The target is a response regulator receiver protein from Alphaproteobacteria.

Target sequence: MRLERLAYVDDDPDIREIARFALVELGGLDVRCWSGGAAFLAAAHDAWMPQMVLLDLGMPGLSGAEVVAAMRRDPTLRTVPVLVLTAVPDPARAVEGLGGVAGWLAKPFDPLRLAAAVRAVWVGREAQ

Starting binder sequence: SNVSLPEFKAQVTEVIQAGFDELLDRQAKEEIDEAKFEALVKRTADLIEELRPKDGDPERTRFLDGALDFMRKMFRAQFDAYLAELAARQ

Predicted structure:
């Protein structure tokens, strides 16, 4: 129904801190952060299950595509929508190969509007 | 304190928003360099500091300290992106 639990995956500690404040303190979301895709995929998703994953495509290690593919193979994560963060010139083309992500946000993003942007994607997804 | 917690957070956020809007406007006009950026950050920080709870309320104090840190990081990230964009135009 309402977006409450958001996973945020980004290897840049400063960007994680900016996004966490914007999403939690300004946006009222329940956010857990990971420094990389491998850490996110290895985490136990026990009593706290993300309703959406906000995923940085520019991380070292596992690519965003590899993370999405791994999520789709995991029975507990396969239906969790992914919203990607990307700085590439043609984001629509870049996300076509990611197996049906919910959308994308351009980098650099406006942290003051981040929670609203995430919620807009969530609402638009449910309207489908 | 004489305002609710949500109103206090809104007051702090409005100061951050106003400073950030000024940063974006000056970047669009190419009327900002490192010295002017630092002055804008200082003015914005000073305005946020004026909202610091005099009674020492722990929750409001934690929010304000976090908001100061957030403002400094987000303004710096925005300005560094602008400088990189300018450099790339050469």
């Amino acid at each position: 129904m309402r977006l409450e639990r958001l996973a945020y995956v980004d290897d840049d500690p400063d960007i994680r801190e900016i996004a966490r404040f914007a999403l939690v303190e300004l946006g009222g979301l329940d956010v857990r952060c990971w420094s990389g895709g491998a850490a996110f995929l290895a985490a136990a998703h026990d009593a706290w299950m993300p309703q959406m994953v906000l995923l940085d495509l520019g991380m070292p290690g596992l690519s965003g595509a590899e993370v999405v593919a791994a999520m789709r193979r995991d029975p507990t994560l396969r239906t969790v929508p992914v919203l990607v963060l990307t700085a590439v010139p043609d984001p629509a083309r870049a996300v076509e190969g990611l197996g049906g992500v919910a959308g994308w946000l351009a980098k650099p993003f406006d942290p003051l509007r981040l929670a609203a942007a995430v919620r807009a994607v969530w609402v638009g997804r449910e309207a489908q | 304190s004489n305002v609710s917690l949500p109103e206090f957070k809104a007051q702090v956020t409005e100061v951050i928003q106003a400073g950030f809007d000024e940063l974006l406007d000056r970047q669009a006009k190419e009327e900002i360099d490192e010295a002017k950026f630092e002055a804008l950050v200082k003015r914005t920080a000073d305005l946020i500091e004026e909202l610091r709870p005099k009674d020492g309320d722990p929750e409001r104090t934690r929010f304000l300290d976090g908001a100061l840190d957030f403002m400094r990081k987000m303004f710096r990230a925005q300005f560094d992106a602008y400088l990189a964009e300018l450099a790339a135009r050469q």

Every structure and binding outcome here is a computed prediction, and none comes from an experiment.

## Round 1: F63L, F70Y, A81I

If F63L, F70Y and A81I are applied to the starting binder, predicted binding falls sharply. The variant cannot be placed reliably on the target. Originally, the binder's Phe70 sits among the target's Ile18, Phe21, Ala22, Leu26, Pro111 and Leu112, while its Phe63 lies against the target's Phe21, Glu25 and Leu26. Disturbing both rings may cost more than enlarging the peripheral Ala81 could repay.

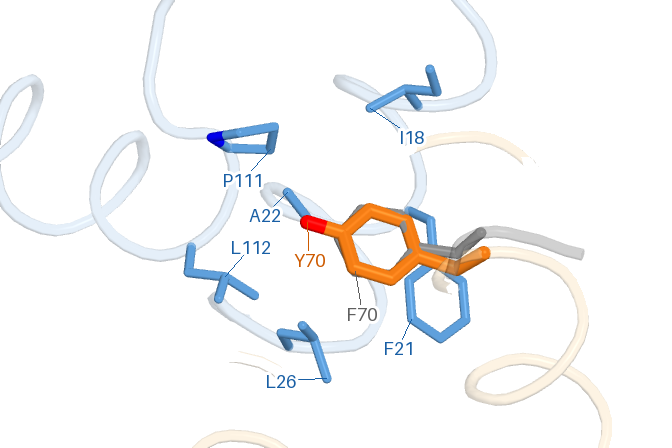
F70Y amid the target's Ile18, Phe21, Leu26 and Leu112, with the old side chain gray, the new one orange and target residues blue. In every panel, a dashed line is a polar contact in that particular model; only those that persist from model to model count as bonds in the text.

## Round 2: F63K, D69Q, K73R

What F63K, D69Q and K73R do is greatly reduce predicted binding. No dependable complex emerges. On the binder's third helix, Asp69 sits near the target's like-charged Glu17, and Lys73 forms a salt bridge with that glutamate. Neutralizing the former and keeping the latter positive look mild, so suspicion falls on putting a charge in place of Phe63.

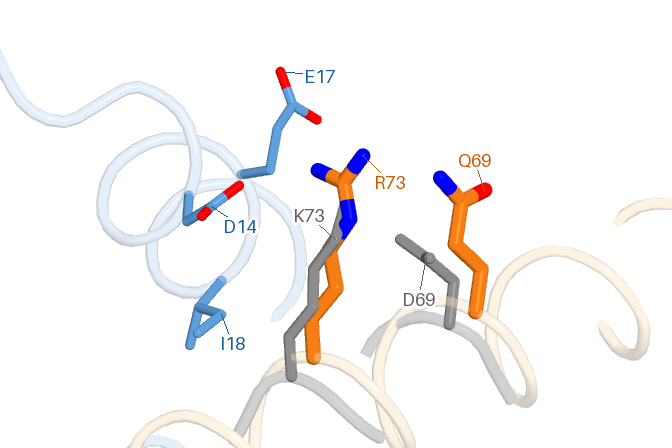
K73R and D69Q beside the target's Asp14, Glu17 and Ile18.

## Round 3: K9I, F63Y

For the K9I and F63Y variant, the predicted verdict is a badly impaired binder. Its position on the target is unresolved. Isoleucine cannot reproduce the salt bridge from Lys9, on the binder's first helix, to the target's Glu25, and tyrosine adds a hydroxyl at a largely nonpolar contact. Either could be responsible.

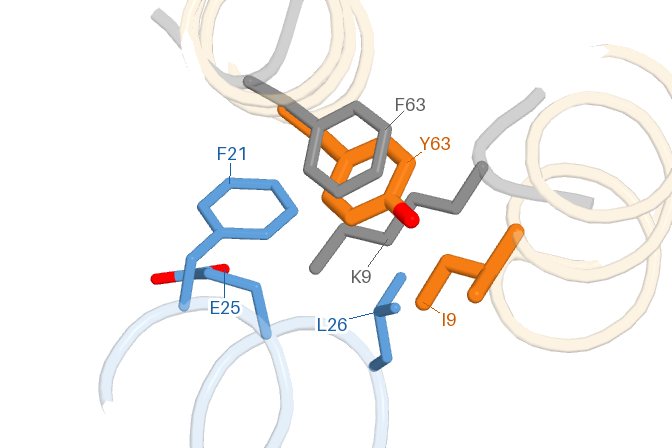
F63Y and K9I near the target's Phe21, Glu25 and Leu26.

## Round 4: F63S, G66A, K73Y

With F63S, G66A and K73Y, predicted binding goes far down. Again there is no trustworthy arrangement to inspect. The binder gives up a ring at position 63 and the charge that pairs with the target's Glu17, while adding a methyl where Gly66 grazes the target's Phe21. The first two changes are plausible causes.

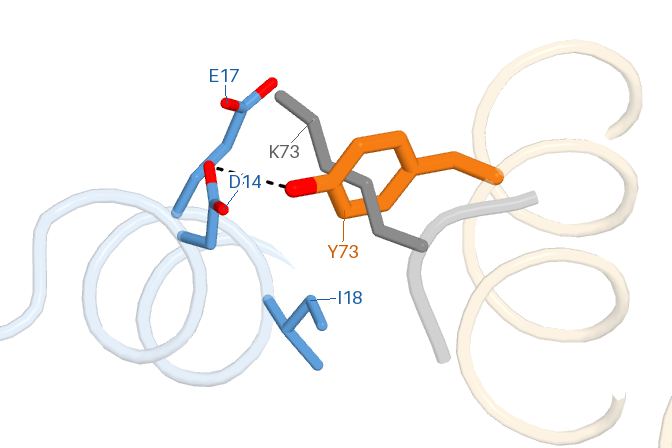
K73Y with the target's Asp14, Glu17 and Ile18.

## Round 5: Q17D

Q17D renders the binder about as sticky toward the target as before, by prediction. Like glutamine, aspartate at this first-helix position rests against the target's Leu112. Elsewhere, the target's Glu17 loses both its salt bridge with the binder's Lys73 and its unfavorable closeness to the binder's Asp69, changes that may offset each other. The mutation is not kept.

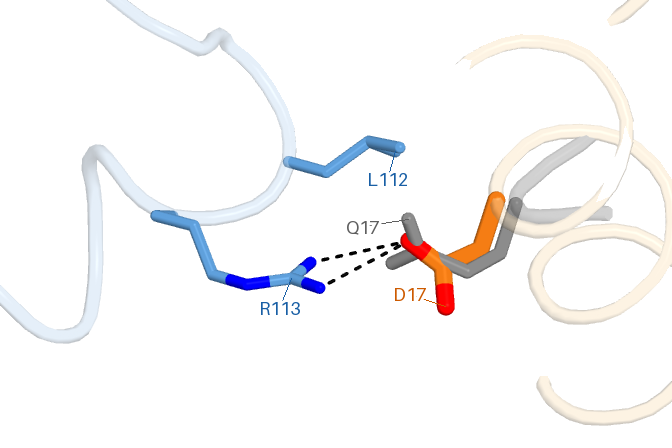
Q17D next to the target's Leu112 and Arg113.

## Round 6: K9R, F63Y, F70Y

Introduced into the working design, K9R, F63Y and F70Y produce a large loss in predicted binding. The modelled placement is too uncertain to read. Arginine preserves the charge that the binder offers the target's Glu25, which makes the two added hydroxyls likelier culprits. Burying a hydroxyl is costly unless it finds a hydrogen-bond partner.

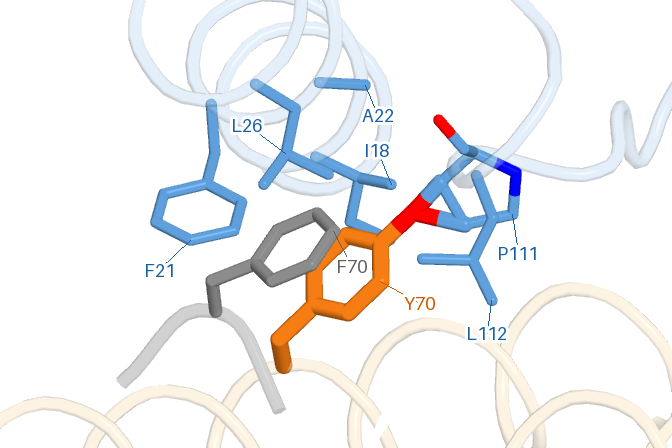
F70Y among the target's Ile18, Phe21, Ala22, Leu26, Pro111 and Leu112.

## Round 7: F63I, G66I, F70M

If the binder takes F63I, G66I and F70M, binding is expected to drop steeply. No credible complex is found, although all three replacements are hydrophobic. Shape may therefore matter too: neither isoleucine nor methionine offers a flat ring, and a branched side chain at binder position 66 could crowd the target's Phe21.

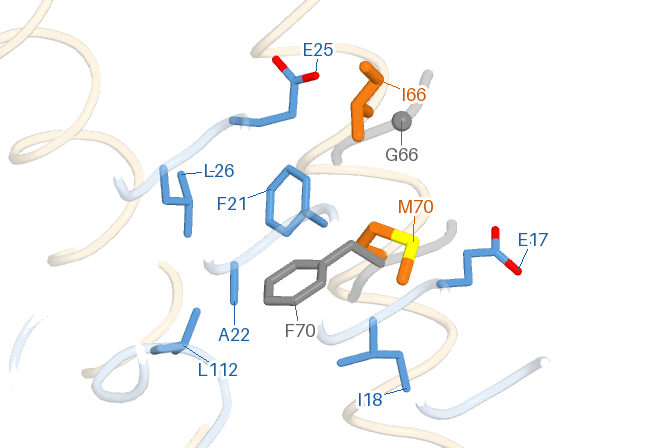
F70M and G66I facing the target's Ile18, Phe21, Glu25 and Leu26.

## Round 8: T13W, M74N

Together, T13W and M74N cut predicted binding heavily. The variant has no well-defined seat on the target. The binder's Thr13 only brushes the target's Leu26, but tryptophan may be too large for that gap. Asparagine also puts a short polar group where the binder's Met74 meets the target's nonpolar Ile18, Pro111 and Leu112.

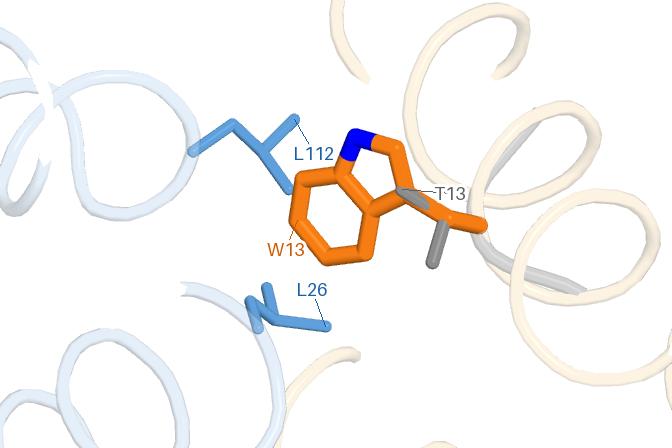
T13W, laid onto the earlier design's pose, near the target's Leu26 and Leu112.

## Round 9: F20L, M74N, A77L

The predicted verdict on F20L, M74N and A77L is a much weaker binder. The binder's new Leu77 reaches the target's Asp14 and Ile18. However, its Leu20 only skims the target's Leu112, its Asn74 loses that residue, and its Phe70 slips off the target's Ala22 and Leu26. Loosened hydrophobic packing probably outweighs the added contact.

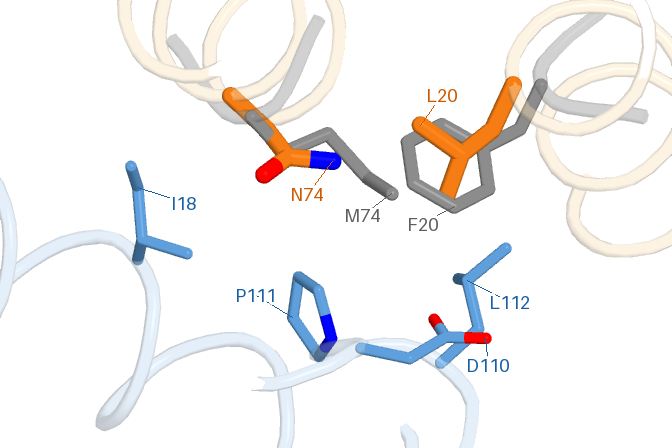
M74N and F20L around the target's Ile18, Asp110, Pro111 and Leu112.

## Round 10: I16W, M74I

With I16W and M74I, computed binding goes down a long way. The binder cannot be positioned with any certainty. Its Ile16 and Met74 both normally touch the target's Leu112, from different helices. A bulky indole or a stiffer, branched side chain might spoil that fit, but their effects cannot be separated.

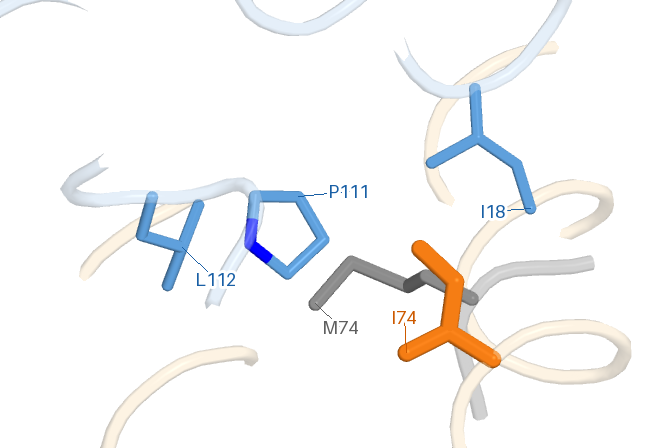
M74I beside the target's Ile18, Pro111 and Leu112.

## Round 11: F8L, A77L

F8L and A77L render the binder stickier toward the target in the prediction. The binder's Ala77 scarcely reaches the target's Ile18, whereas leucine settles against both Ile15 and Ile18, plausibly filling a hydrophobic gap. The binder's Lys9 also gains packing and a backbone hydrogen bond with the target's Glu25. Binder position 8 makes no lasting target contact, though it could act indirectly. Both mutations enter the working design.

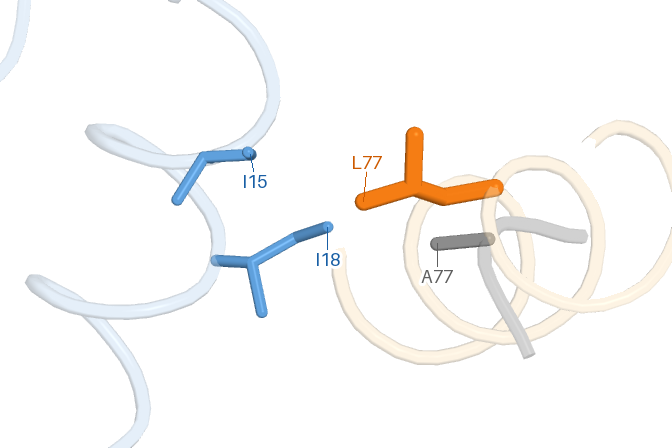
A77L against the target's Ile15 and Ile18.

## Round 12: K73R, M74R, L77W

Added to the working design, K73R, M74R and L77W bring a large predicted loss in binding. The binder's Arg73 bridges to the target's Asp14, and its Trp77 extends to the target's Pro108 and Phe109. But position 74 loses the target's Leu112, as does the binder's Ile16, and its Phe70 leaves the target's Ala22. The charge of Arg74 amid nonpolar residues is a plausible cause.

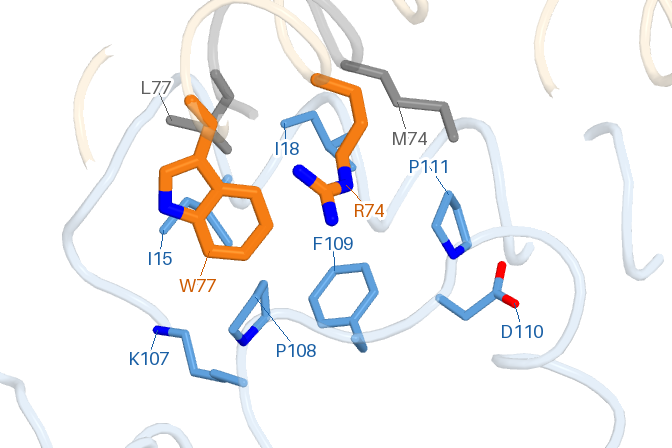
M74R and L77W with the target's Ile15, Ile18, Pro108, Phe109 and Pro111.

## Round 13: V3I, K73R, M74A

If V3I, K73R and M74A are applied, predicted binding stays roughly flat. The binder's Arg73 switches its salt bridge from the target's Glu17 to Asp14 while lying along Glu17 and Ile18. Its Ala74 touches the target's Ile18 but gives up Pro111 and Leu112, so gains and losses may cancel. Binder position 3, in a loop, has no stable target contact. None of these mutations is carried forward.

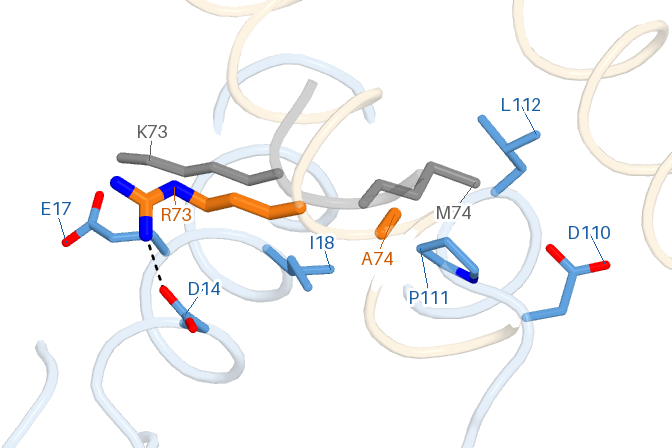
K73R and M74A near the target's Asp14, Glu17, Ile18, Pro111 and Leu112.

## Round 14: K9T, F63I

What K9T and F63I do is reduce predicted binding. The binder's Thr9 touches the target's Leu26 but loses lysine's salt bridge and hydrogen bond to the target's Glu25. Its Ile63 keeps Glu25 but no longer covers the target's Phe21 and Leu26. A new salt bridge from the binder's Arg62 to that same glutamate apparently cannot compensate.

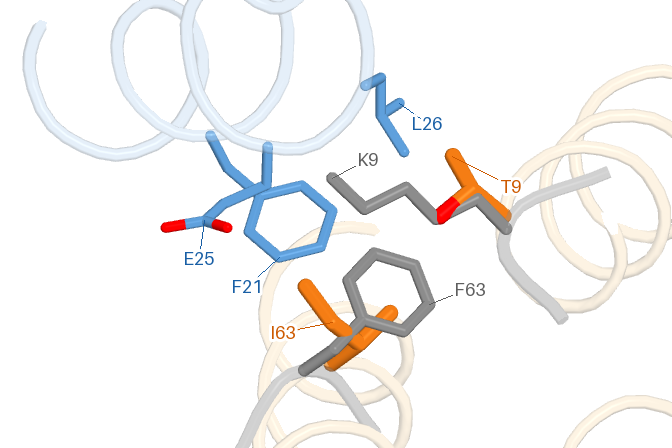
F63I and K9T beside the target's Phe21, Glu25 and Leu26.

## Round 15: T13V, Q17R, K73R

For T13V, Q17R and K73R, the predicted verdict is an improved binder. Its Val13 presses on the target's Leu26, which threonine only grazed. Its Arg17 keeps the target's Leu112 and adds a salt bridge to Asp110, despite the target's positive Arg113 nearby. Its Arg73 again pairs with the target's Asp14. Better packing and charge pairing may both contribute, and all three mutations join the working design.

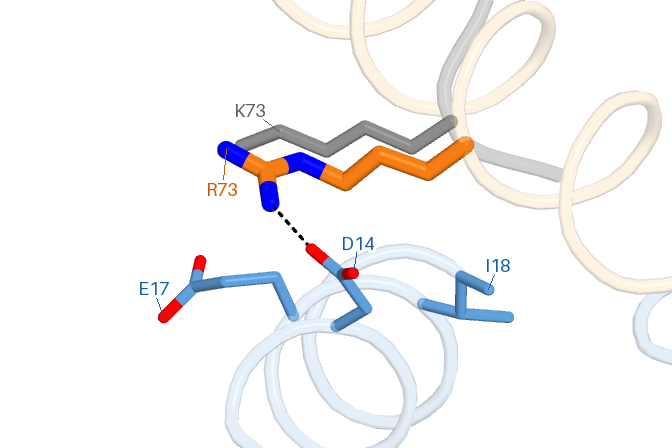
K73R alongside the target's Asp14, Glu17 and Ile18.

## Round 16: V13L, F70Y

With V13L and F70Y, predicted binding goes sharply down. The binder's Leu13 still meets the target's Leu26, but its Tyr70 loses the target's Ala22, Leu26 and Leu112. The binder's Ile16 and Met74 also part from Leu112, and its Leu77 from the target's Ile15. The hydroxyl seems to unseat the central ring, consistent with rounds 1 and 6, though the larger Leu13 could contribute.

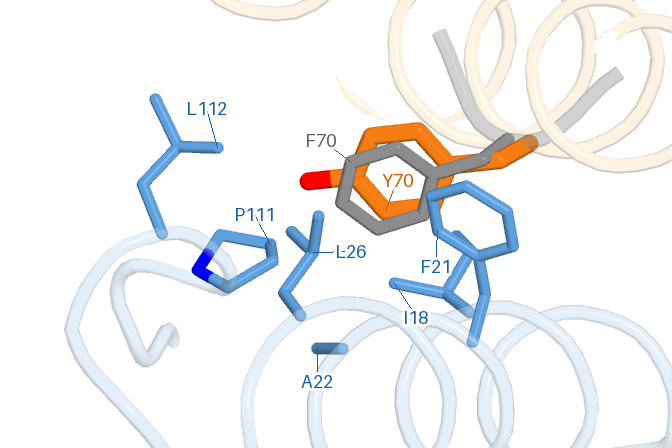
F70Y with the target's Ile18, Phe21, Ala22, Leu26, Pro111 and Leu112.

## Round 17: F20Y

F20Y leaves the binder about equally sticky toward the target in the model. The binder's Phe20 now only brushes the target's Asp110, and tyrosine makes fuller contact with it. This polar edge seems to tolerate a hydroxyl without rewarding it, and the working design keeps phenylalanine.

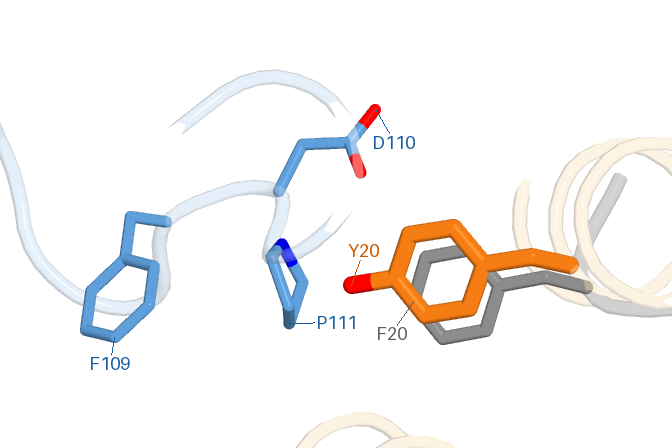
F20Y near the target's Phe109, Asp110 and Pro111.

## Round 18: L77W

Introduced alone into the working design, L77W produces a gain in predicted binding. Tryptophan retains leucine's contacts with the target's Ile15 and Ile18 and spreads onto the loop residues Lys107, Pro108 and Phe109. The binder's Phe20 and Ala81 also settle against the target's Asp110 and Pro108, respectively. The broad ring probably covers surface that leucine cannot reach, which points further toward M74R as the trouble in round 12. The mutation is kept.

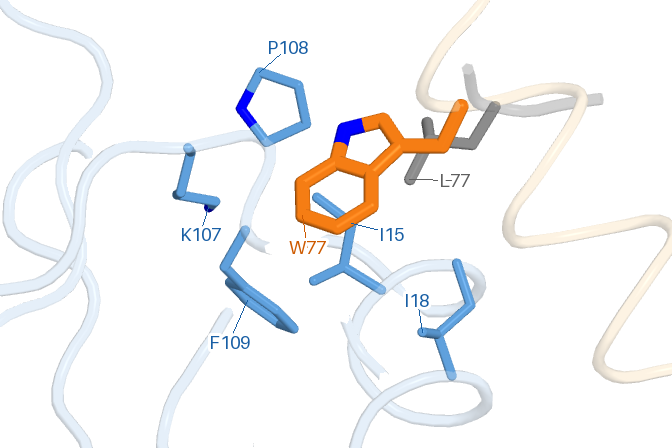
L77W against the target's Ile15, Ile18, Lys107, Pro108 and Phe109.

## What the predictions favor

The best design carries F8L, T13V, Q17R, K73R and A77W relative to the start. It has a confidently modelled interface and is predicted to bind far better.

Final binder sequence: SNVSLPELKAQVVEVIRAGFDELLDRQAKEEIDEAKFEALVKRTADLIEELRPKDGDPERTRFLDGALDFMRRMFRWQFDAYLAELAARQ

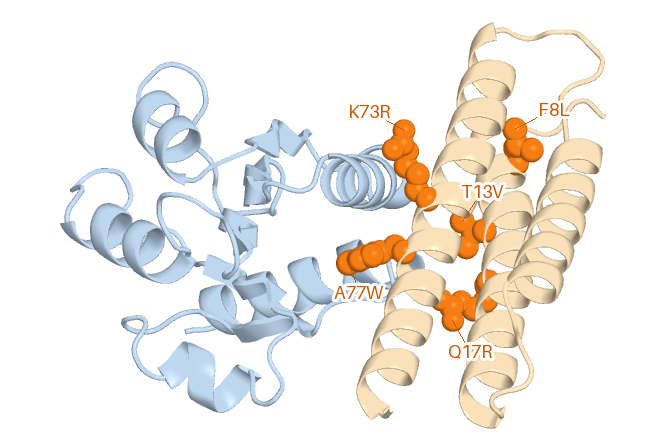
The final complex, with the target pale blue, the binder pale orange and side chains that differ from the start as orange spheres.

The predictions favor a hydrophobic center, with the binder's Phe70 in the patch running from the target's Ile18 to Leu112, and its Phe63 over the target's Phe21 and Leu26. Every variant replacing either ring fares worse, though always with accompanying mutations. The binder's Val13, Ile16 and Met74 supply the surrounding nonpolar packing. The clearest single gain is tryptophan at binder position 77, spanning the target's Ile15, Ile18 and neighboring loop.

Around this center, the predictions favor long, positive side chains facing the target's acidic residues: Lys9 toward Glu25, Arg17 toward Asp110 and Arg73 toward Asp14. They discourage hydroxyls on the two central rings, polar or charged residues at binder position 74 and, less certainly, tryptophan at positions 13 and 16.